# Mutating a nanobody against a TIGR01244 family phosphatase

The surface this nanobody covers is built mostly from a helix, with a short stretch of strand beside it and the tail of the chain nearby. It offers a mix of leucines, aromatic rings and charged side chains, and it belongs to a TIGR01244 family phosphatase from Pseudomonadota.

The target sequence: MSFQQLSSNFAVAGQISVEDLTPIAQAGFKSIICNRPDNEGPDQTNFSIIENAAKALGLQTRYLPAISGQVSSDHGHAMALLLKELPGPVLAYCRSGARSTNIWQLAQQSDSL

The starting nanobody: QVQLVETGGGSVQAGDSLTLSCAASERTNINSSVGWYRQVPGKEREPVAALKSYPGQTNYADSVEGRFTISRDNAKNTMYLRMSSLKPEDTAVYYCAALIELGGGRVILYWGQGTQVTVSS

Predicted starting complex, target first:
């Protein structure tokens, strides 16, 4: 699996599967944020499956879905609060990583904390 | 559904203090990150203070550090922003926000309706 570092503490990826979780943990990530709504595409591993398998590896997970084309300032504010709450490094994912990137950028723009 | 209601805003003079309150719906526990934001007309909402769910660590915007204190009273399901040494640039509508975790790991951000704070020089 591949991911793109956006900062020392945050990276994005496209859709992940259960098999990706061990490499994610080995890479040093402590938390995963899902930005992809469940049932968005065929063959998508829905969030509860990722959450259950991630728990067994000691990874924290959160579900903050954003419908494609509907990323808003509220997603950015929610992401900013999550990034203060969750242990880093954090990996966020959606279908391609683009929504997760946009949400992270909004969080950085509104977050001086 | 969580409802957040801010109170305590008003008009004061520079140097004064105010305490804002944000009460959540009865029996709704705010068990995740909470925060205060403010908005000046024509600008985007900006964060002022945040309080982590555990162990209760706080973060503040540089412009308010040392003057504002965020706190929470879980028994009253209420969070507070104590504002001291107020400056005219603190004039804004203040919003409380709570990031609530629902079942299945889903998080939703809830906002209050806002309360006006006006600081005259």
């Amino acid at each position: 699996m591949s991911f793109q570092q956006l900062s020392s503490n945050f990276a994005v990826a496209g859709q992940i599967s259960v098999e990706d979780l061990t490499p994610i943990a080995q890479a040093g990530f402590k938390s995963i944020i899902c930005n992809r709504p469940d049932n968005e595409g065929p063959d998508q591993t829905n969030f509860s499956i990722i959450e259950n398998a991630a728990k067994a590896l000691g990874l924290q997970t959160r579900y903050l879905p954003a419908i494609s084309g509907q990323v808003s300032s509220d997603h950015g504010h929610a992401m900013a609060l999550l990034l203060k709450e969750l242990p880093g490094p954090v990996l966020a994912y959606c279908r391609s990583g683009a929504r997760s990137t946009n949400i992270w950028q909004l969080a950085q723009q509104s977050d001086s904390l | 559904q969580v409802q957040l209601v801010e109170t305590g805003g008003g008009s004061v003079q520079a140097g004064d203090s105010l305490t804002l309150s944000c009460a959540a719906s009865e029996r709704t526990n705010i068990n995740s990150s909470v925060g205060w934001y403010r908005q000046v007309p024509g600008k985007e909402r900006e964060p002022v203070a945040a309080l982590k769910s555990y162990p209760g660590q706080t973060n503040y915007a540089d412009s308010v550090e040392g003057r504002f204190t965020i706190s929470r009273d879980n028994a009253k399901n209420t969070m507070y922003l104590r504002m001291s040494s107020l400056k005219p640039e603190d004039t804004a509508v203040y919003y409380c926000a709570a990031l609530i975790e629902l079942g299945g790991g889903r998080v939703i951000l809830y906002w209050g309706q806002g309360t006006q704070v006006t600081v005259s020089s």

Every structure and binding change here is a computational prediction, not an observation. Residues are numbered sequentially along each chain, not by an antibody scheme. Each round mutates the best design so far, called the parent.

## Round 1: P55K

What would you expect from P55K in the binder? A large decline in predicted binding. Neither proline nor lysine at this CDR2 position keeps a steady contact with the target, so contacts don't explain the loss. Proline's rigidity may help shape the loop. The starting design remains the parent.

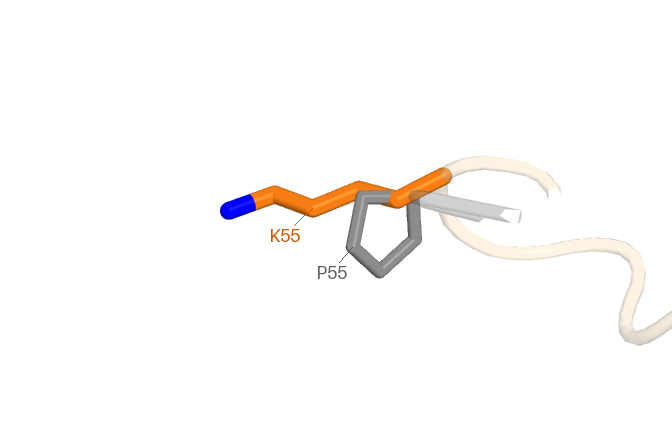
P55K, with no target residue near enough to draw; close-ups show old side chains in gray, new ones in orange and target residues in blue. Here and below, any dashes link polar atoms that lie close in one sampled model; the text follows the consensus of the predictions, so the two can differ.

## Round 2: Y54R + G105R

Does Y54R + G105R make a better binder? No, a far worse one, by prediction. In the parent, Y54 in CDR2 only grazes the target's E85, while G105 in CDR3 forms a backbone hydrogen bond with the target's Y63. The mutant cannot be placed reliably. Arginine may disrupt a backbone arrangement that suits glycine, but neither mutation is tested alone, and both are dropped.

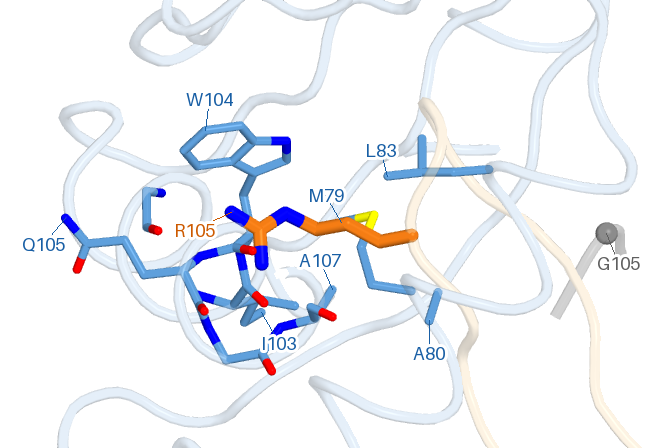
G105R laid onto the parent's pose, with target residues including M79, A80, L83 and W104.

## Round 3: L99R + L109P

Does predicted binding go down after L99R + L109P? Yes, sharply. Both leucines lie in CDR3 and rest on the target's helix, L99 against A78, L81 and L82, and L109 against H77 and A78. The mutant has no dependable placement. Arginine brings charge to a greasy patch and proline constrains the backbone, so either could be responsible. Both leucines stay.

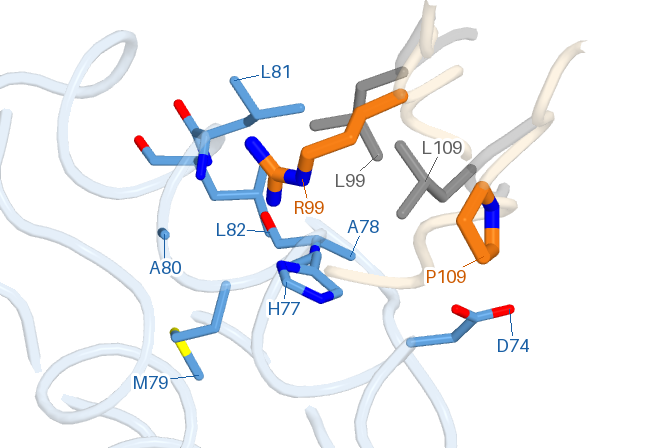
L99R + L109P overlaid on the parent's pose, near the target's H77, A78, L81 and L82.

## Round 4: R106M

What happens to affinity with R106M? It is predicted to fall steeply. The binder's R106, in CDR3, lies against the target's Y63, and with methionine the model finds no convincing complex. Methionine is long too, but lacks the flat, charged tip that can interact favorably with an aromatic ring, which may be what matters. The parent keeps arginine.

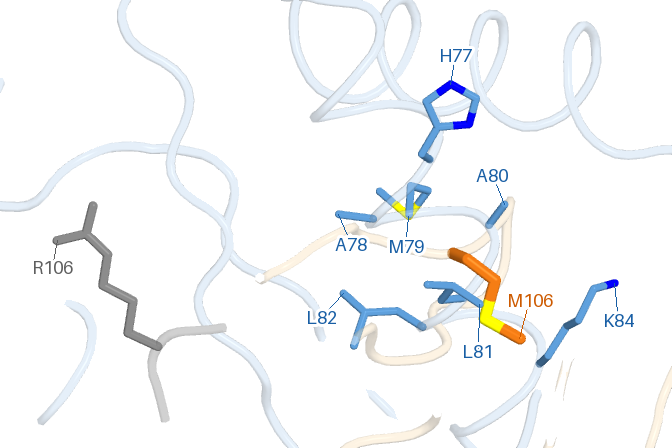
R106M set on the parent's pose, with target residues including H77, L81, L82 and K84.

## Round 5: V107W

How should V107W compare with the parent? Binding is likely much impaired. V107 does double duty in CDR3: its backbone hydrogen-bonds to the target's Y63, and its side chain nestles against the target's L64 and L82. With tryptophan the binding mode becomes uncertain, plausibly because the ring is too large for that space. Valine stays.

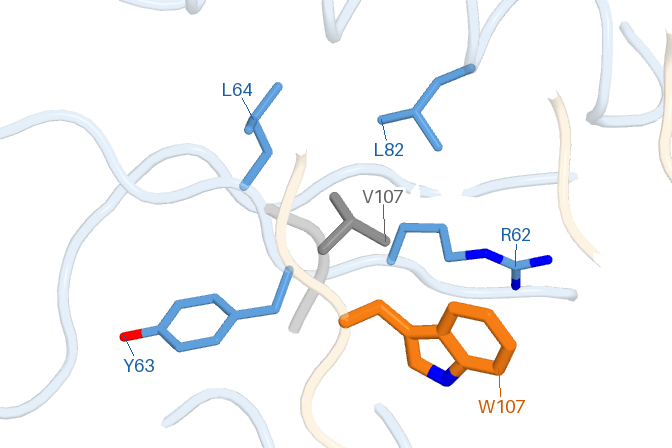
V107W laid onto the parent's pose, beside the target's R62, Y63, L64 and L82.

## Round 6: L109W

If you tried L109W, what would you anticipate? The model gives a large decline. The binder's L109 sits against the target's H77 and A78, and the tryptophan version cannot be positioned with confidence. Leucine probably fits close to the helix here, leaving little room for a broad, rigid ring. The parent is unchanged.

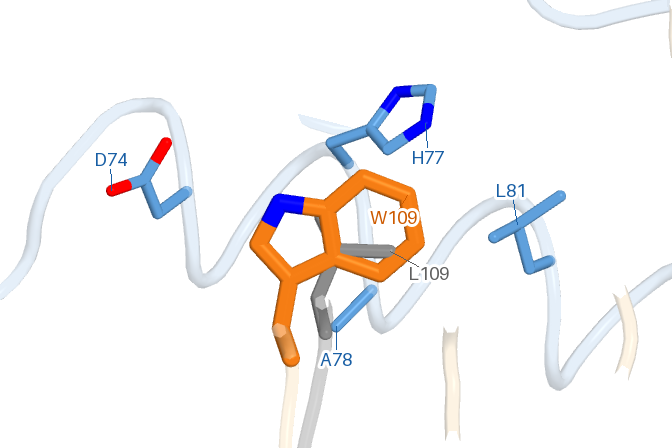
L109W with the target's D74, H77, A78 and L81.

## Round 7: K52F

Is the nanobody a better binder with K52F? Yes, the model says it is. K52 in CDR2 lies along the target's K84 and hydrogen-bonds to its backbone. Phenylalanine gives up that bond but touches L81 as well as K84, while the binder's neighboring S53 loses its hydrogen bonding to the target's E85.

Covering a leucine and the hydrocarbon stem of a lysine appears to be worth more than those polar contacts. Removing a positive charge beside K84 may also help. K52F joins the parent.

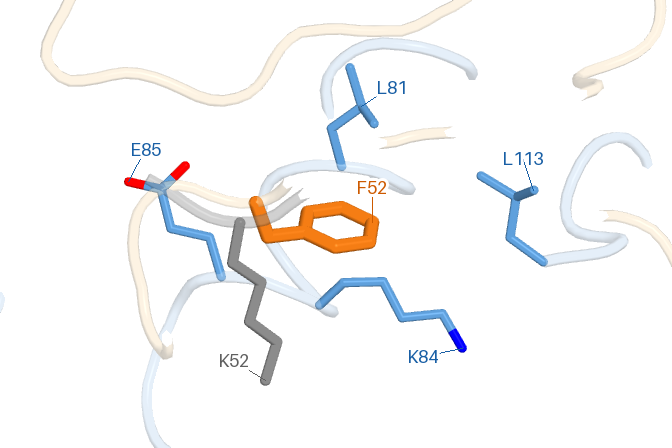
K52F with the target's L81, K84, E85 and L113.

## Round 8: E101V

Does binding drop after E101V? No, it is predicted to stay about level. E101 in CDR3 only brushes the target's R62, whereas valine settles against it. The binder's V107 also picks up R62, and its L109 reaches the target's D74. These added contacts bring no clear gain, perhaps because an opposite charge near R62 is lost in exchange. The mutation is not kept.

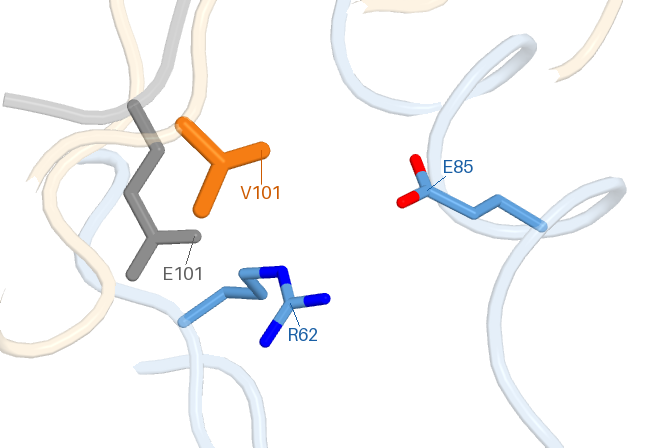
E101V with the target's R62 and E85.

## Round 9: V107M

What does V107M do to affinity? Computed affinity falls a long way. Methionine keeps the backbone hydrogen bond to the target's Y63, but its side chain lies against Y63 and gives up valine's contacts with L64 and L82. The binder's G105 also loses its backbone bond to Y63, and its L109 loses the target's A78.

As with tryptophan, a larger side chain seems not to fit valine's space, and here the disturbance spreads along CDR3. Valine stays.

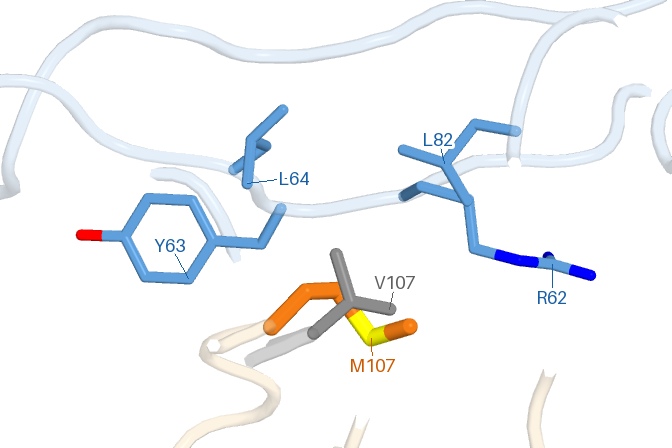
V107M with the target's R62, Y63, L64 and L82.

## Round 10: A50Y

What is the expected outcome of A50Y relative to the parent? Binding is likely far weaker. A50 in CDR2 just reaches the target's L81 and L113. Tyrosine makes fuller contact with both, and the binder's L109 gains the target's D74, so the contacts alone don't explain the result. The ring may crowd the interface or bury its hydroxyl without a partner. Alanine is retained.

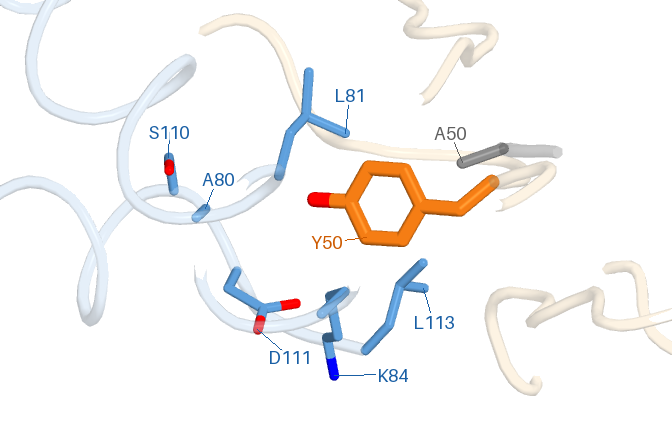
A50Y with target residues including L81, K84, S110 and L113.

## Round 11: V107F

What would you anticipate from V107F? A large predicted decline. Valine's backbone bond to the target's Y63 and its fit against L64 and L82 give way to a complex the model cannot settle. Tryptophan, methionine and phenylalanine are all hydrophobic and all fare badly, which suggests that a compact, branched shape matters here. The parent stands.

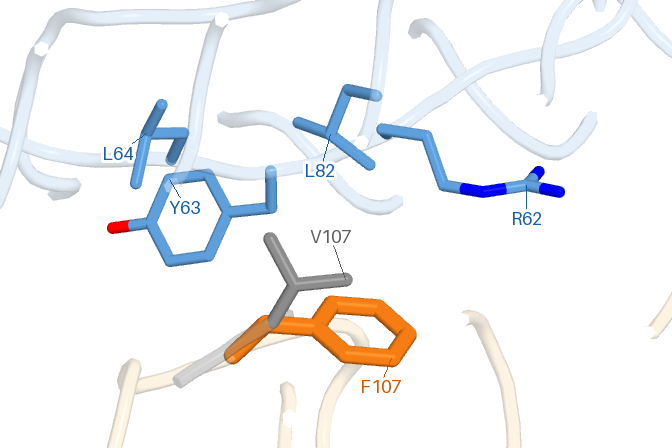
V107F with the target's R62, Y63, L64 and L82.

## Round 12: S53I + I108Y

Does S53I + I108Y improve the binder? No, it is predicted to be far worse. Neither position 53 in CDR2 nor 108 in CDR3 has a lasting target contact, before or after. The binder's L109 does lose the target's A78, hinting at a shift in CDR3, but that is thin evidence for so large a drop and cannot be assigned to either mutation. Both are dropped.

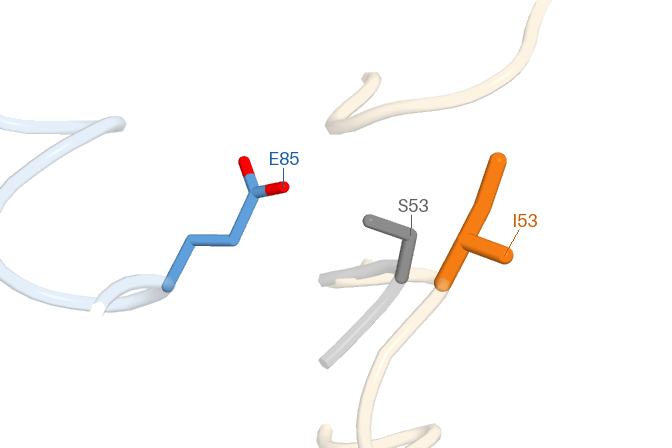
S53I with the target's E85.

## Round 13: G104S

Does predicted binding go down with G104S? No, it goes up. G104 in CDR3 lightly brushes the target's F47, E51 and Y63, and serine stays only marginally in touch with F47 and E51. No new contact accounts for the gain. Serine is less flexible than glycine and may steady the loop just ahead of the stretch that pairs with Y63. G104S joins K52F in the parent.

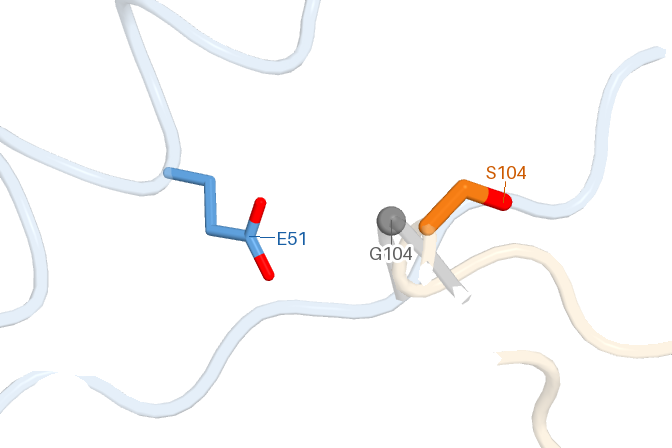
G104S with the target's E51.

## Round 14: Y54A + E101T

What happens to affinity when Y54A + E101T is introduced? Modelled affinity rises. Alanine removes the faint contact between the binder's Y54 and the target's E85. In the current parent, E101 forms a salt bridge with the target's R62, and threonine replaces it with close side-chain contact. The binder's R106 also loses touch with the target's P65.

The salt bridge therefore looks dispensable. Similarly sized valine at 101 made little difference in an earlier parent, but neither new mutation is tested alone, so the credit belongs to the pair. Both are carried forward.

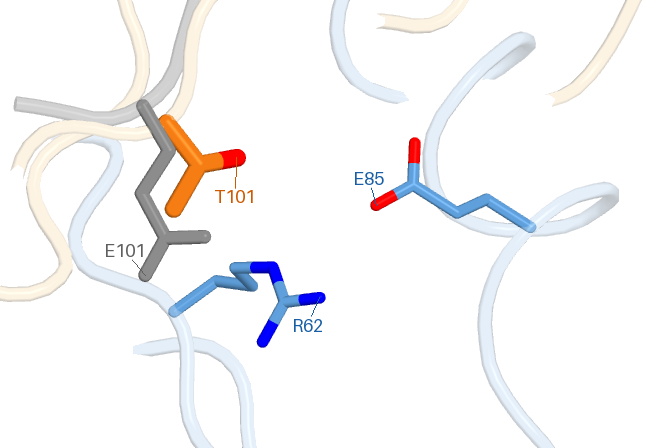
E101T with the target's R62 and E85.

## Round 15: F52Y + L109V

How is F52Y + L109V expected to compare with the parent? Binding is likely severely impaired. The binder's F52 now rests against the target's L81, K84 and E85, and its L109 against H77 and A78. The mutant has no trustworthy placement. An added hydroxyl could be awkward at 52, or valine could be too short at 109, and this round cannot separate the two. Neither is kept.

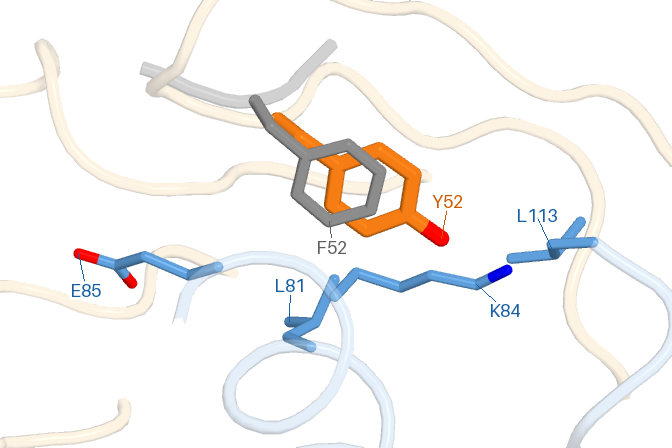
F52Y with the target's L81, K84, E85 and L113.

## Round 16: G103R

If you tried G103R, what would you expect? A decline in predicted binding. Glycine and arginine at this CDR3 position both only skim the target's E51, and no salt bridge appears despite the opposite charges. The contacts leave the loss unexplained, though the loop may need glycine's freedom to turn. The parent is retained.

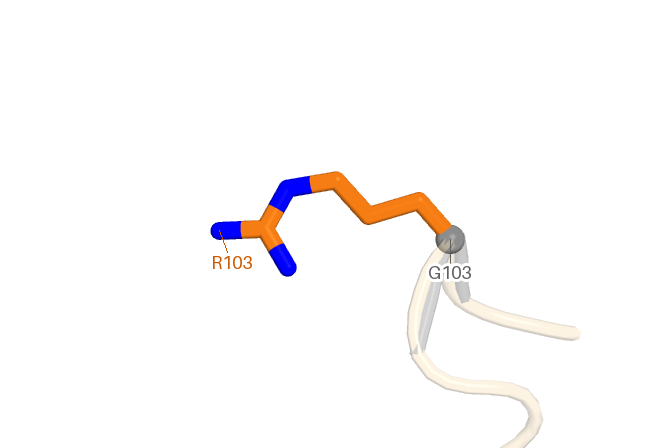
G103R, with no target residue close enough to be drawn.

## The resulting design

The best design comes from round 14 and carries K52F + Y54A + E101T + G104S. It is predicted to bind far better than the starting nanobody, and its interface is modelled with confidence.

Its sequence: QVQLVETGGGSVQAGDSLTLSCAASERTNINSSVGWYRQVPGKEREPVAALFSAPGQTNYADSVEGRFTISRDNAKNTMYLRMSSLKPEDTAVYYCAALITLGSGRVILYWGQGTQVTVSS

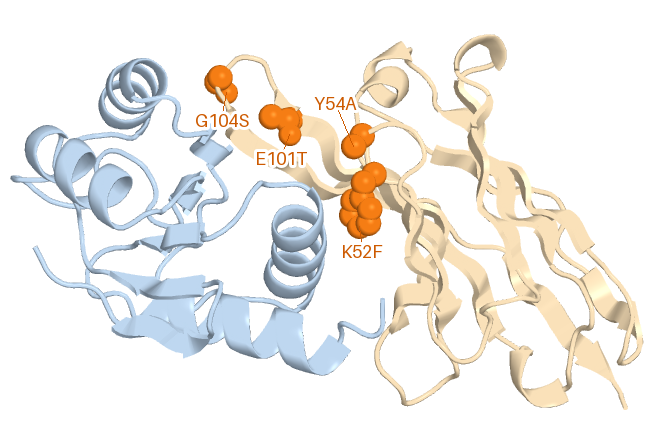
The whole final complex, with the target in pale blue, the binder in pale orange and the side chains that differ from the start as orange spheres.

## What this target wants from a binder

The predictions favor well-fitted hydrophobic cover for the target's helix. The binder's L99 meets A78, L81 and L82, its L109 meets H77 and A78, and phenylalanine at 52 does better than lysine beside L81 and K84. Around this core, the binder's S33 hydrogen-bonds to E85, W111 hydrogen-bonds to D74 and joins Y37 against H77, and P47 and N59 cover the target's tail at L113. Those surrounding positions were never varied.

Along the target's strand, the predictions favor backbone pairing with Y63 through the binder's G105 and V107, arginine at 106, and a compact valine at 107 against L64 and L82. At the binder's margins, they favor serine at 104, and threonine at 101 together with alanine at 54, with no need for a salt bridge to the target's R62.

They argue against larger side chains at binder positions 50, 107 and 109, even where these add contacts. They also caution against replacing P55 or G103 with a long, positively charged residue, however little those positions touch the target.